# Mutations in a helical minibinder against a bacterial PilT domain protein

The starting design was an 82-residue minibinder that laid its first and third helices against a bacterial PilT protein domain protein. All structures and outcomes here were computed, and none was measured.

Target sequence: MRLLLDTDALLWLLAGDPRLGAQARQEVEAAAELVVSAASLWEIAIKVSIGKLAALPGLPAVLAEAGVRRLGIEEEHLRRLESLPWHHRDPFDRLLIAQAQAEALTVLTADPAFGDYAVPARDARR

Starting design: SEAERLRRYIIRAFFELYGRLVHLVQLIERGEPWEREAEELKRDIRREIRRVAGLSPAGVRAFKRFLSLVEELVAEAERAAQ

Predicted structure:
Amino acid sequence: MRLLLDTDALLWLLAGDPRLGAQARQEVEAAAELVVSAASLWEIAIKVSIGKLAALPGLPAVLAEAGVRRLGIEEEHLRRLESLPWHHRDPFDRLLIAQAQAEALTVLTADPAFGDYAVPARDARR
Amino acid sequence: SEAERLRRYIIRAFFELYGRLVHLVQLIERGEPWEREAEELKRDIRREIRRVAGLSPAGVRAFKRFLSLVEELVAEAERAAQ
């Protein structure tokens, strides 16, 4: 399974947060490919810069060393985003959905709004 | 497979150790005692390097770079305390 972490699932994984469920942790460990979007890294950087999140030292390099694929933002992702139905207003999540569709990824998320889109999802709390 | 089990182990160990680094940063930022946690974290990362040595060159590189990051963080924290 090629698994794209949404931003909250990524943060819970990095912090050892129990909100990330035991099944979700096993799916992260077992994934054939573990993927983190530049959109999530950007959202994290914003939250750190405004004081809503503690600094995460060396996060991009640490993910690369752990063998996590960093997914950049490509033209096809943006084209899909332009036509994405408005079931969800969060701009970061909308981009993640578009990327997951374009790259044929399964999303690990606790947000039920992802179920309104044509994207496979796994429950991050399970 | 043995290779798949090793990869799963490395991923799990890496993220567990990263969570401890995040905790260490929080201790330093709050001005709470952090030196024991820092030494334990470095010791445990070195143990992981030994465990995967000869088994996963990628794993060794990952844990060594992680160790360097912790050492830089500690050095910065020590300078700020002087």

Helix 1 supplied most of the interface. Its Phe14, Phe15 and Tyr18 covered a nonpolar target patch including Leu13, Leu14, Val62 and Ala66, while its Leu21 and Val25 rested against target Pro57. Binder Arg7, Arg8 and Arg12 met the target from Glu29 to Ala31. From helix 3, binder Ala62 and Arg65 touched target Glu65.

## Design 1: R61K

In terms of predicted binding, R61K left the binder on par with the running best, the starting design. In helix 3, Arg61 had grazed target Glu65, and lysine lay more fully against it. The unchanged positive charge probably explained the tie. The mutation was not kept.

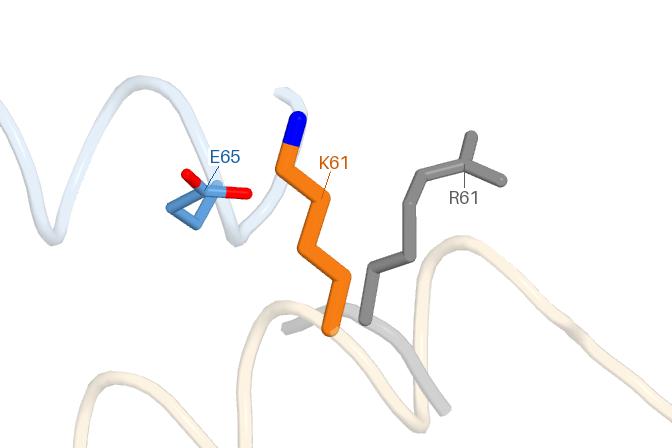
R61K beside target Glu65, with the old side chain gray, the new one orange and the target blue. In every panel, a dashed line is a polar contact in that particular model; the text follows the consensus of the predictions, so the two can differ.

## Design 2: E29L + L69Y

For E29L + L69Y, predicted binding deteriorated relative to the running best. Binder Glu29 had brushed target Ala55, and binder Leu69 had skimmed target Pro57, Gly58 and Val62. The variant could not be placed reliably, so its contacts offered no explanation and neither mutation could be singled out. Both were dropped.

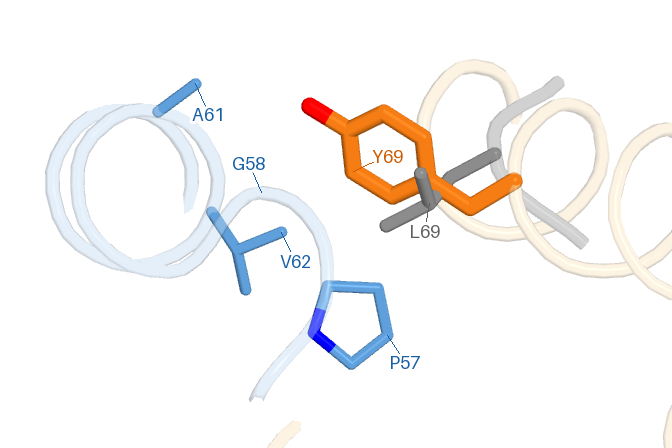
L69Y with target Pro57, Gly58, Ala61 and Val62.

## Design 3: G19A

With G19A, the binder ranked far above the running best in predicted binding. Gly19, in helix 1, had shared a backbone hydrogen bond with target Leu14. Alanine instead nestled against target Ala15, and binder Leu73 reached target Pro57. The added methyl group may have filled a small gap while steadying the helix, which glycine tends to loosen. This became the running best.

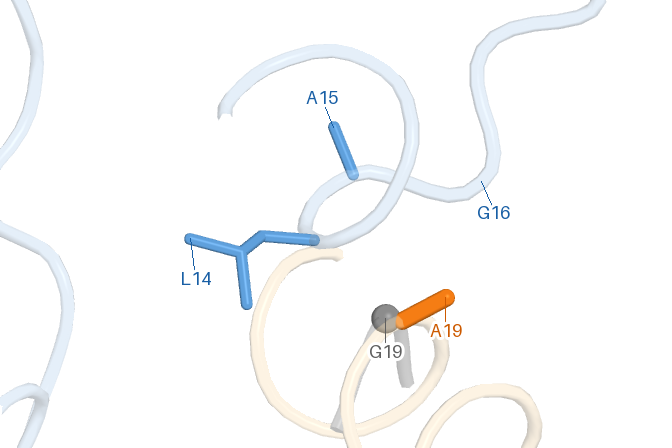
G19A with target Leu14, Ala15 and Gly16.

## Design 4: F15S + A62T

F15S + A62T was predicted to make the binder far inferior to the running best. Binder Phe15 had covered target Leu13, Leu14 and Ala66, and binder Ala62 had touched target Glu65. No dependable placement emerged for the variant. Small, polar serine would plausibly leave the nonpolar patch uncovered, though threonine could also have contributed. Neither was kept.

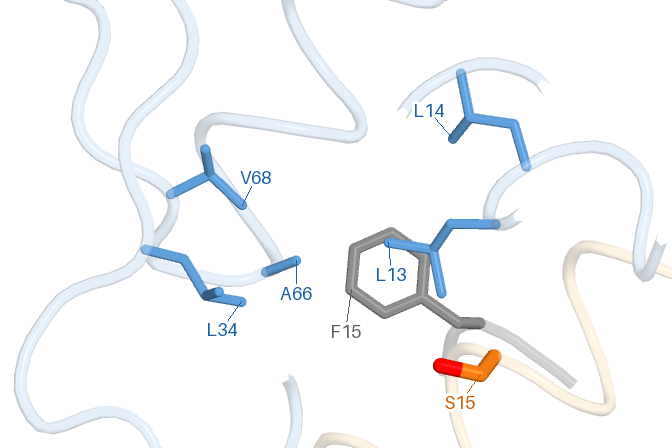
F15S, overlaid on the earlier design's pose, with target Leu13, Leu14, Leu34, Ala66 and Val68.

## Design 5: L21M + R65F

For L21M + R65F, modelled binding stayed about level with the running best. Methionine preserved binder Leu21's contact with target Pro57. In helix 3, phenylalanine gave up Arg65's salt bridge to target Glu65 but spread over target Ala61, Val62 and Glu65. Binder Leu73 left target Pro57. Gains and losses may have cancelled, and the running best stood.

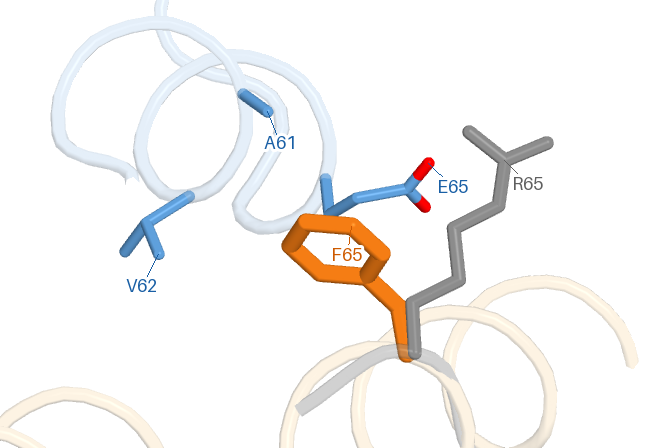
R65F with target Ala61, Val62 and Glu65.

## Design 6: L21F

With L21F, the binder fell below the running best in computed binding. Phenylalanine failed to hold leucine's contact with target Pro57, which also lost its backbone hydrogen bond from binder Tyr18 and its contact with binder Leu73. The rigid ring seemed to fit this loop less well than leucine or flexible methionine. It was discarded.

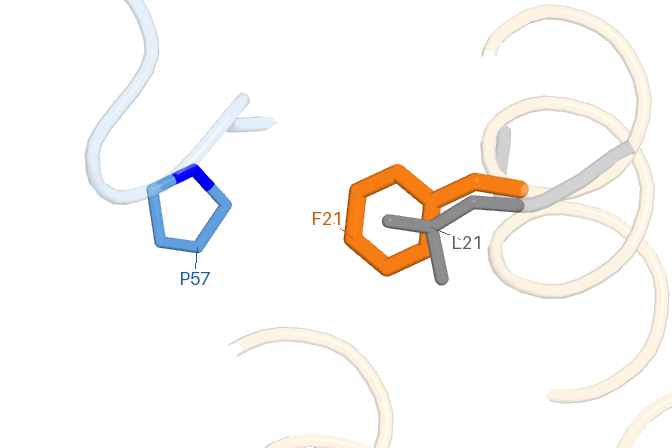
L21F with target Pro57.

## Design 7: F14A + V25A

In predicted binding, F14A + V25A put the binder on par with the running best. Binder Ala14 lost the ring's contacts with target Val62 and Ala66, while binder Ala25 still reached target Pro57. Binder Phe15, Val22 and Phe66 picked up target Leu34, Leu56 and Val62, respectively, perhaps compensating. The pair was not carried forward.

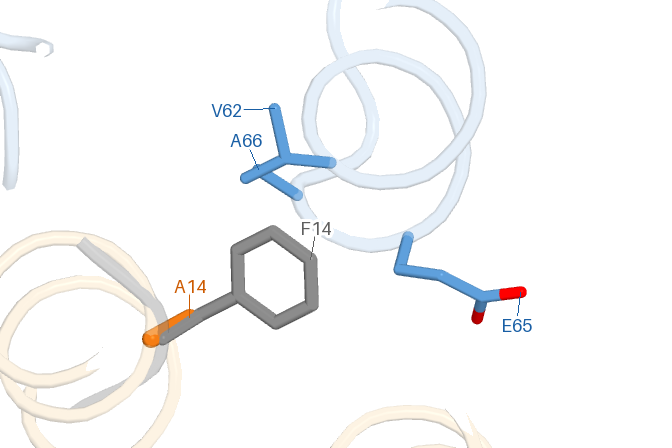
F14A with target Val62, Glu65 and Ala66.

## Design 8: E29R

For E29R, predicted binding improved on the running best. At binder position 29, near the end of helix 1, both side chains only brushed target Ala54. Elsewhere, binder Phe14 gained contact with target Glu65, and binder Tyr18 settled against target Pro57. The local contacts did not explain the gain, though the helix may have shifted subtly. E29R joined G19A in the running best.

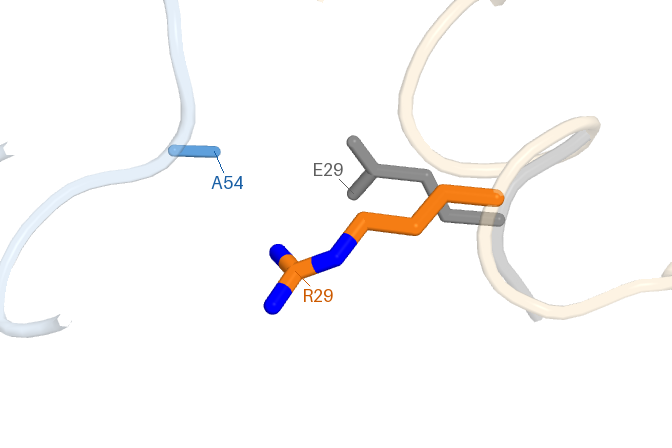
E29R with target Ala54.

## Design 9: R8F

With R8F, the binder was predicted to rank far below the running best. Early in helix 1, Arg8 had leaned on target Ala30. Phenylalanine touched both target Glu29 and Ala30, and further contacts appeared elsewhere. Replacing a positive charge with an oily ring beside an acidic residue may have outweighed them. Arg8 stayed.

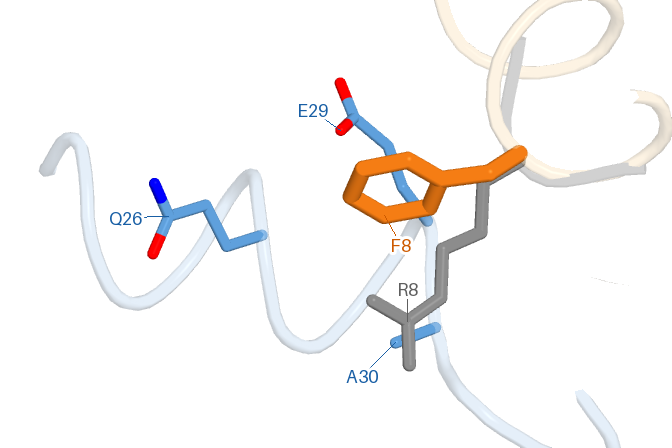
R8F with target Gln26, Glu29 and Ala30.

## Design 10: Y18L

In modelled binding, Y18L made the binder far inferior to the running best. Binder Tyr18 had spanned target Leu14, Pro57 and Val62 and hydrogen-bonded to the Pro57 backbone. Leucine reached target Leu14 and Leu59 but lacked that bond, and binder Phe15 lost target Leu14 and Ala66. Contacts gained elsewhere apparently could not replace the ring and its hydroxyl. Tyr18 was retained.

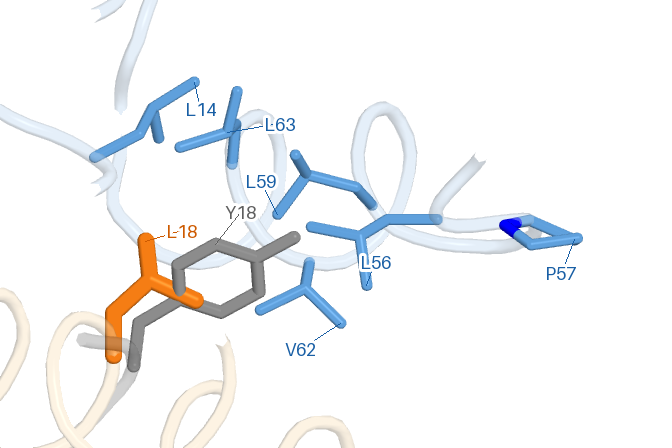
Y18L with target Leu14, Leu56, Pro57, Leu59, Val62 and Leu63.

## Design 11: F14Q + F66L

For F14Q + F66L, computed binding improved relative to the running best. Binder Gln14 kept target Ala66 but released Val62 and Glu65. In helix 3, Leu66 grazed target Val62, whereas Phe66 had made no lasting contact.

Binder Arg29, Arg65 and Leu69 settled against target Ala54, Ala61 and Pro57, respectively, although Arg65 lost its salt bridge. Removing two bulky rings may have let the helices seat better, but neither mutation could take sole credit. Both entered the running best.

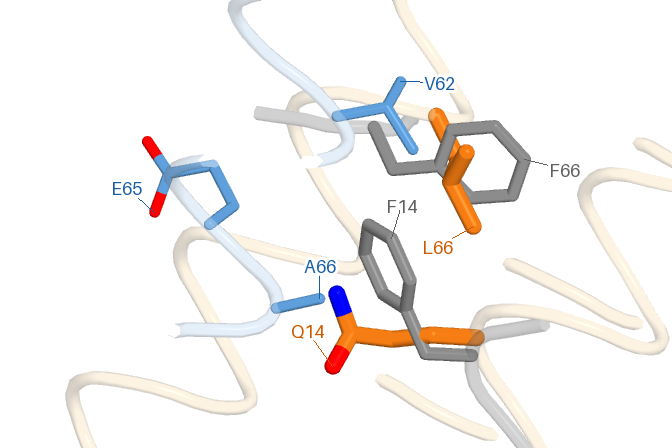
F14Q + F66L with target Val62, Glu65 and Ala66.

## Design 12: Q14F + F15W

With Q14F + F15W, the binder ranked alongside the running best in predicted binding. Restored binder Phe14 regained target Val62. Binder Trp15 kept target Leu13, Leu14 and Ala66 and added Val62, while binder Leu69 lost target Pro57. The patch seemed to accept more aromatic bulk without rewarding it. The pair was set aside.

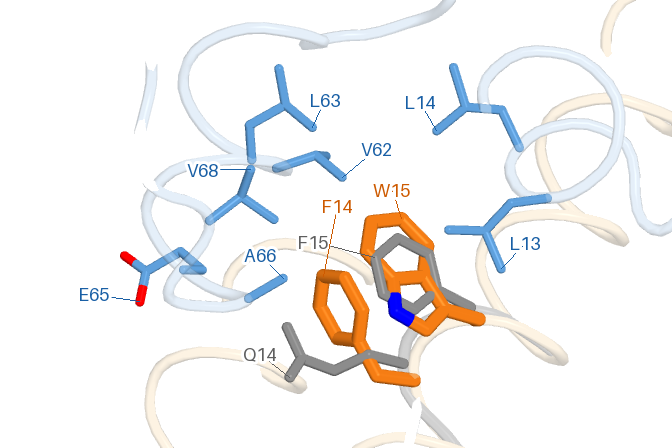
Q14F + F15W with target Leu13, Leu14, Val62, Ala66 and nearby residues.

## Design 13: A62M

A62M was predicted to leave the binder inferior to the running best. Both side chains at this helix 3 position touched target Glu65, and binder Arg65 regained its salt bridge. The contacts did not account for the decline, though a long nonpolar side chain may sit poorly against a carboxylate. Alanine stayed.

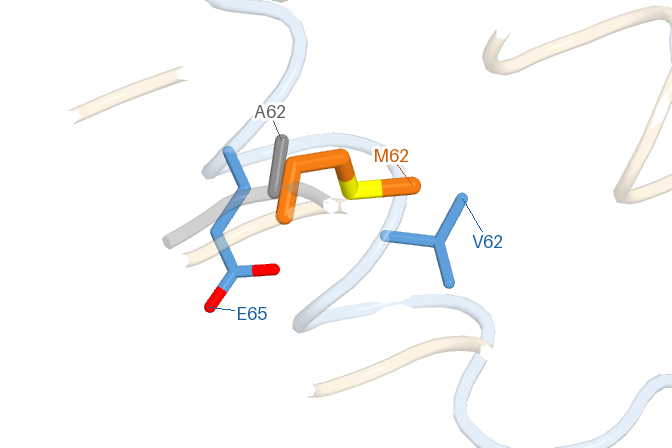
A62M with target Val62 and Glu65.

## Design 14: A19W

For A19W, expected binding deteriorated against the running best. Alanine had touched only target Ala15, whereas tryptophan also reached Leu14 and Leu56. However, binder Tyr18 traded target Leu14 for Leu56, and binder Arg8 and Arg12 lost packing against target Ala30 and Glu29. The large ring probably displaced helix 1 and was not kept.

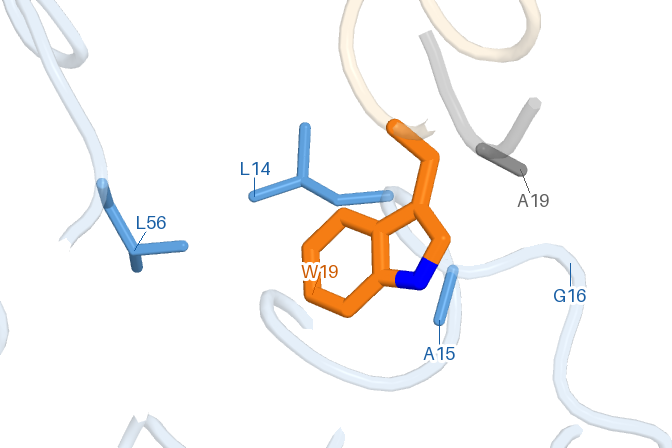
A19W with target Leu14, Ala15, Gly16 and Leu56.

## Design 15: Q14D + F15W

With Q14D + F15W, the binder ranked far below the running best in modelled binding. Binder Gln14 had rested on target Ala66, but aspartate put a negative charge near target Glu65. Binder Trp15 still covered the nonpolar patch, while binder Arg8 lost target Ala30. Design 12 differed only at position 14, which implicated aspartate, probably through charge repulsion. Both mutations were dropped.

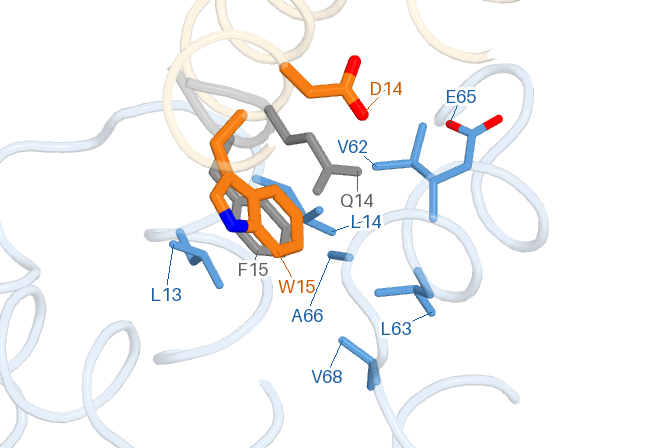
Q14D + F15W with target Leu13, Leu14, Glu65, Ala66, Val68 and nearby residues.

## Design 16: R61K

On this later background, R61K again left predicted binding on par with the running best. Lysine made fuller contact with target Glu65 than arginine had, and binder Arg65 recovered its salt bridge. Either positive side chain seemed adequate, and Arg61 remained.

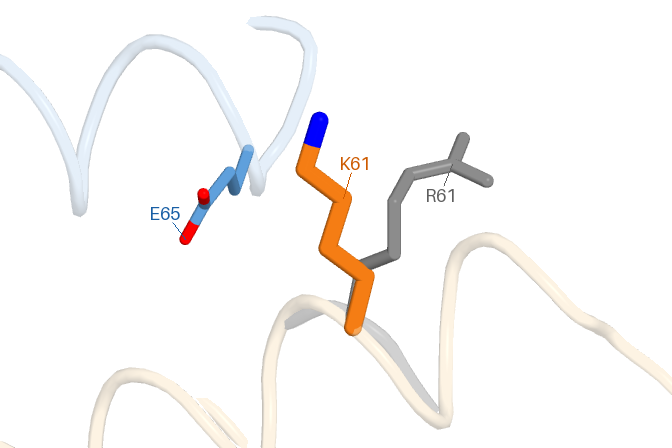
R61K with target Glu65.

## Design 17: R7W

For R7W, predicted binding declined from the running best. Binder Arg7 had lightly touched target Glu29, Ala30 and Ala31. Tryptophan instead lay against target Ala66. That nonpolar contact may not have repaid the loss of a positive charge near target Glu29. The mutation was rejected.

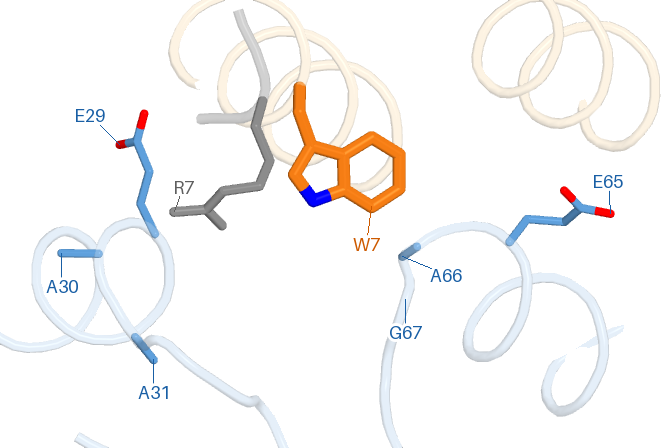
R7W with target Glu29, Ala30, Ala31, Glu65, Ala66 and Gly67.

## Design 18: R12Y

With R12Y, the binder ranked below the running best in computed binding. Binder Arg12 had both lain against target Glu29 and formed a salt bridge with it. Tyrosine preserved the contact without the charge pairing, the likely source of the decline. Arg12 was kept.

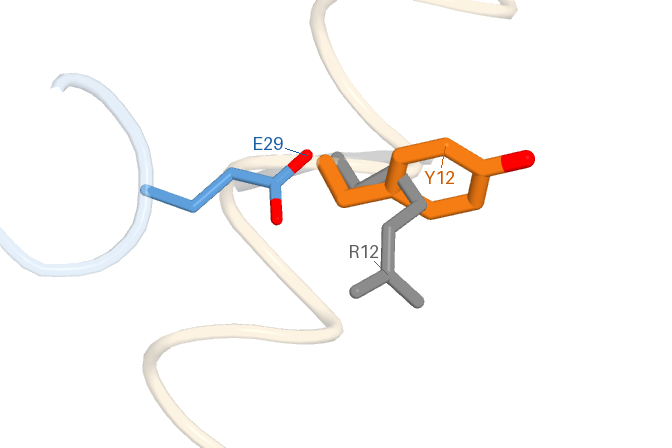
R12Y with target Glu29.

## Design 19: A13R + P57E

In terms of predicted binding, A13R + P57E left the binder level with the running best. Binder positions 13, in helix 1, and 57, in helix 3, had no persistent target contact before or after, which probably explained the indifference. Neither mutation was adopted.

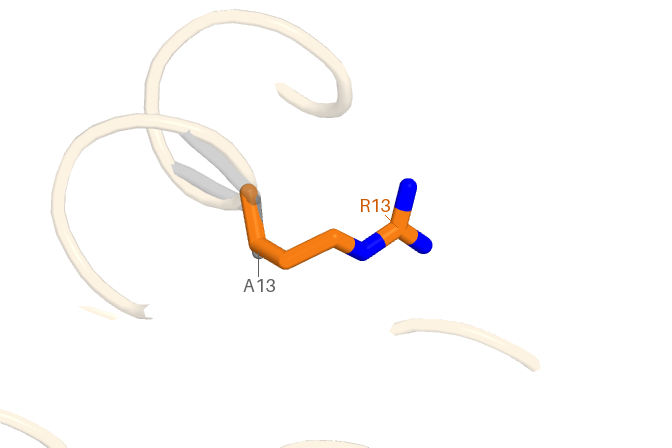
A13R, with no target residue near enough to be drawn.

## The final design

The overall best was design 11, carrying F14Q + G19A + E29R + F66L. Its predicted binding ranked far above that of the starting design, and its interface was modelled with confidence.

Final sequence: SEAERLRRYIIRAQFELYARLVHLVQLIRRGEPWEREAEELKRDIRREIRRVAGLSPAGVRAFKRLLSLVEELVAEAERAAQ

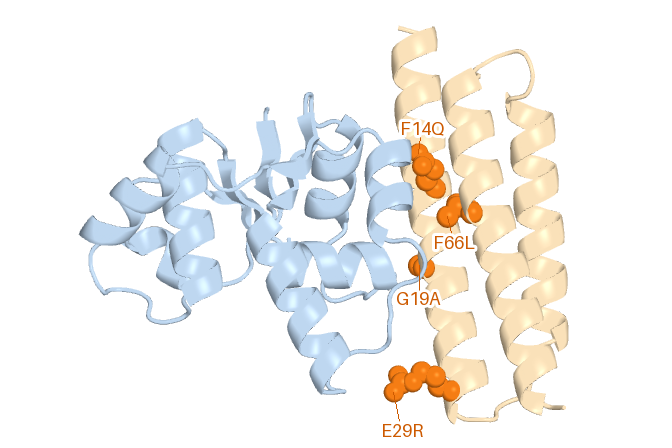
The final complex, with the target pale blue, the binder pale orange and side chains that differ from the start as orange spheres.

## What this target wants from a binder

The predictions favored an aromatic core on helix 1. Binder Phe15 covered target Leu13, Leu14 and Ala66, with tryptophan tolerated alongside Phe14. Binder Tyr18 combined nonpolar contact with a hydrogen bond to the target Pro57 backbone, and leucine was a very poor substitute. Nearby, size seemed to matter: alanine beat both glycine and tryptophan at binder position 19, and leucine beat phenylalanine at 21.

Toward target Glu29 and Ala30, the predictions favored arginine at binder positions 7, 8 and 12. Each aromatic replacement lowered predicted binding, most sharply at 8. Arginine also outranked glutamate at binder position 29, for unclear reasons.

Around target Val62 and Glu65, the models preferred binder Gln14 and Leu66 as a pair, and alanine over methionine at binder position 62. The salt bridge from binder Arg65 appeared dispensable. The main things to avoid were a negative charge at binder position 14 and extra bulk at 19, 21 or 62, even where it added contacts.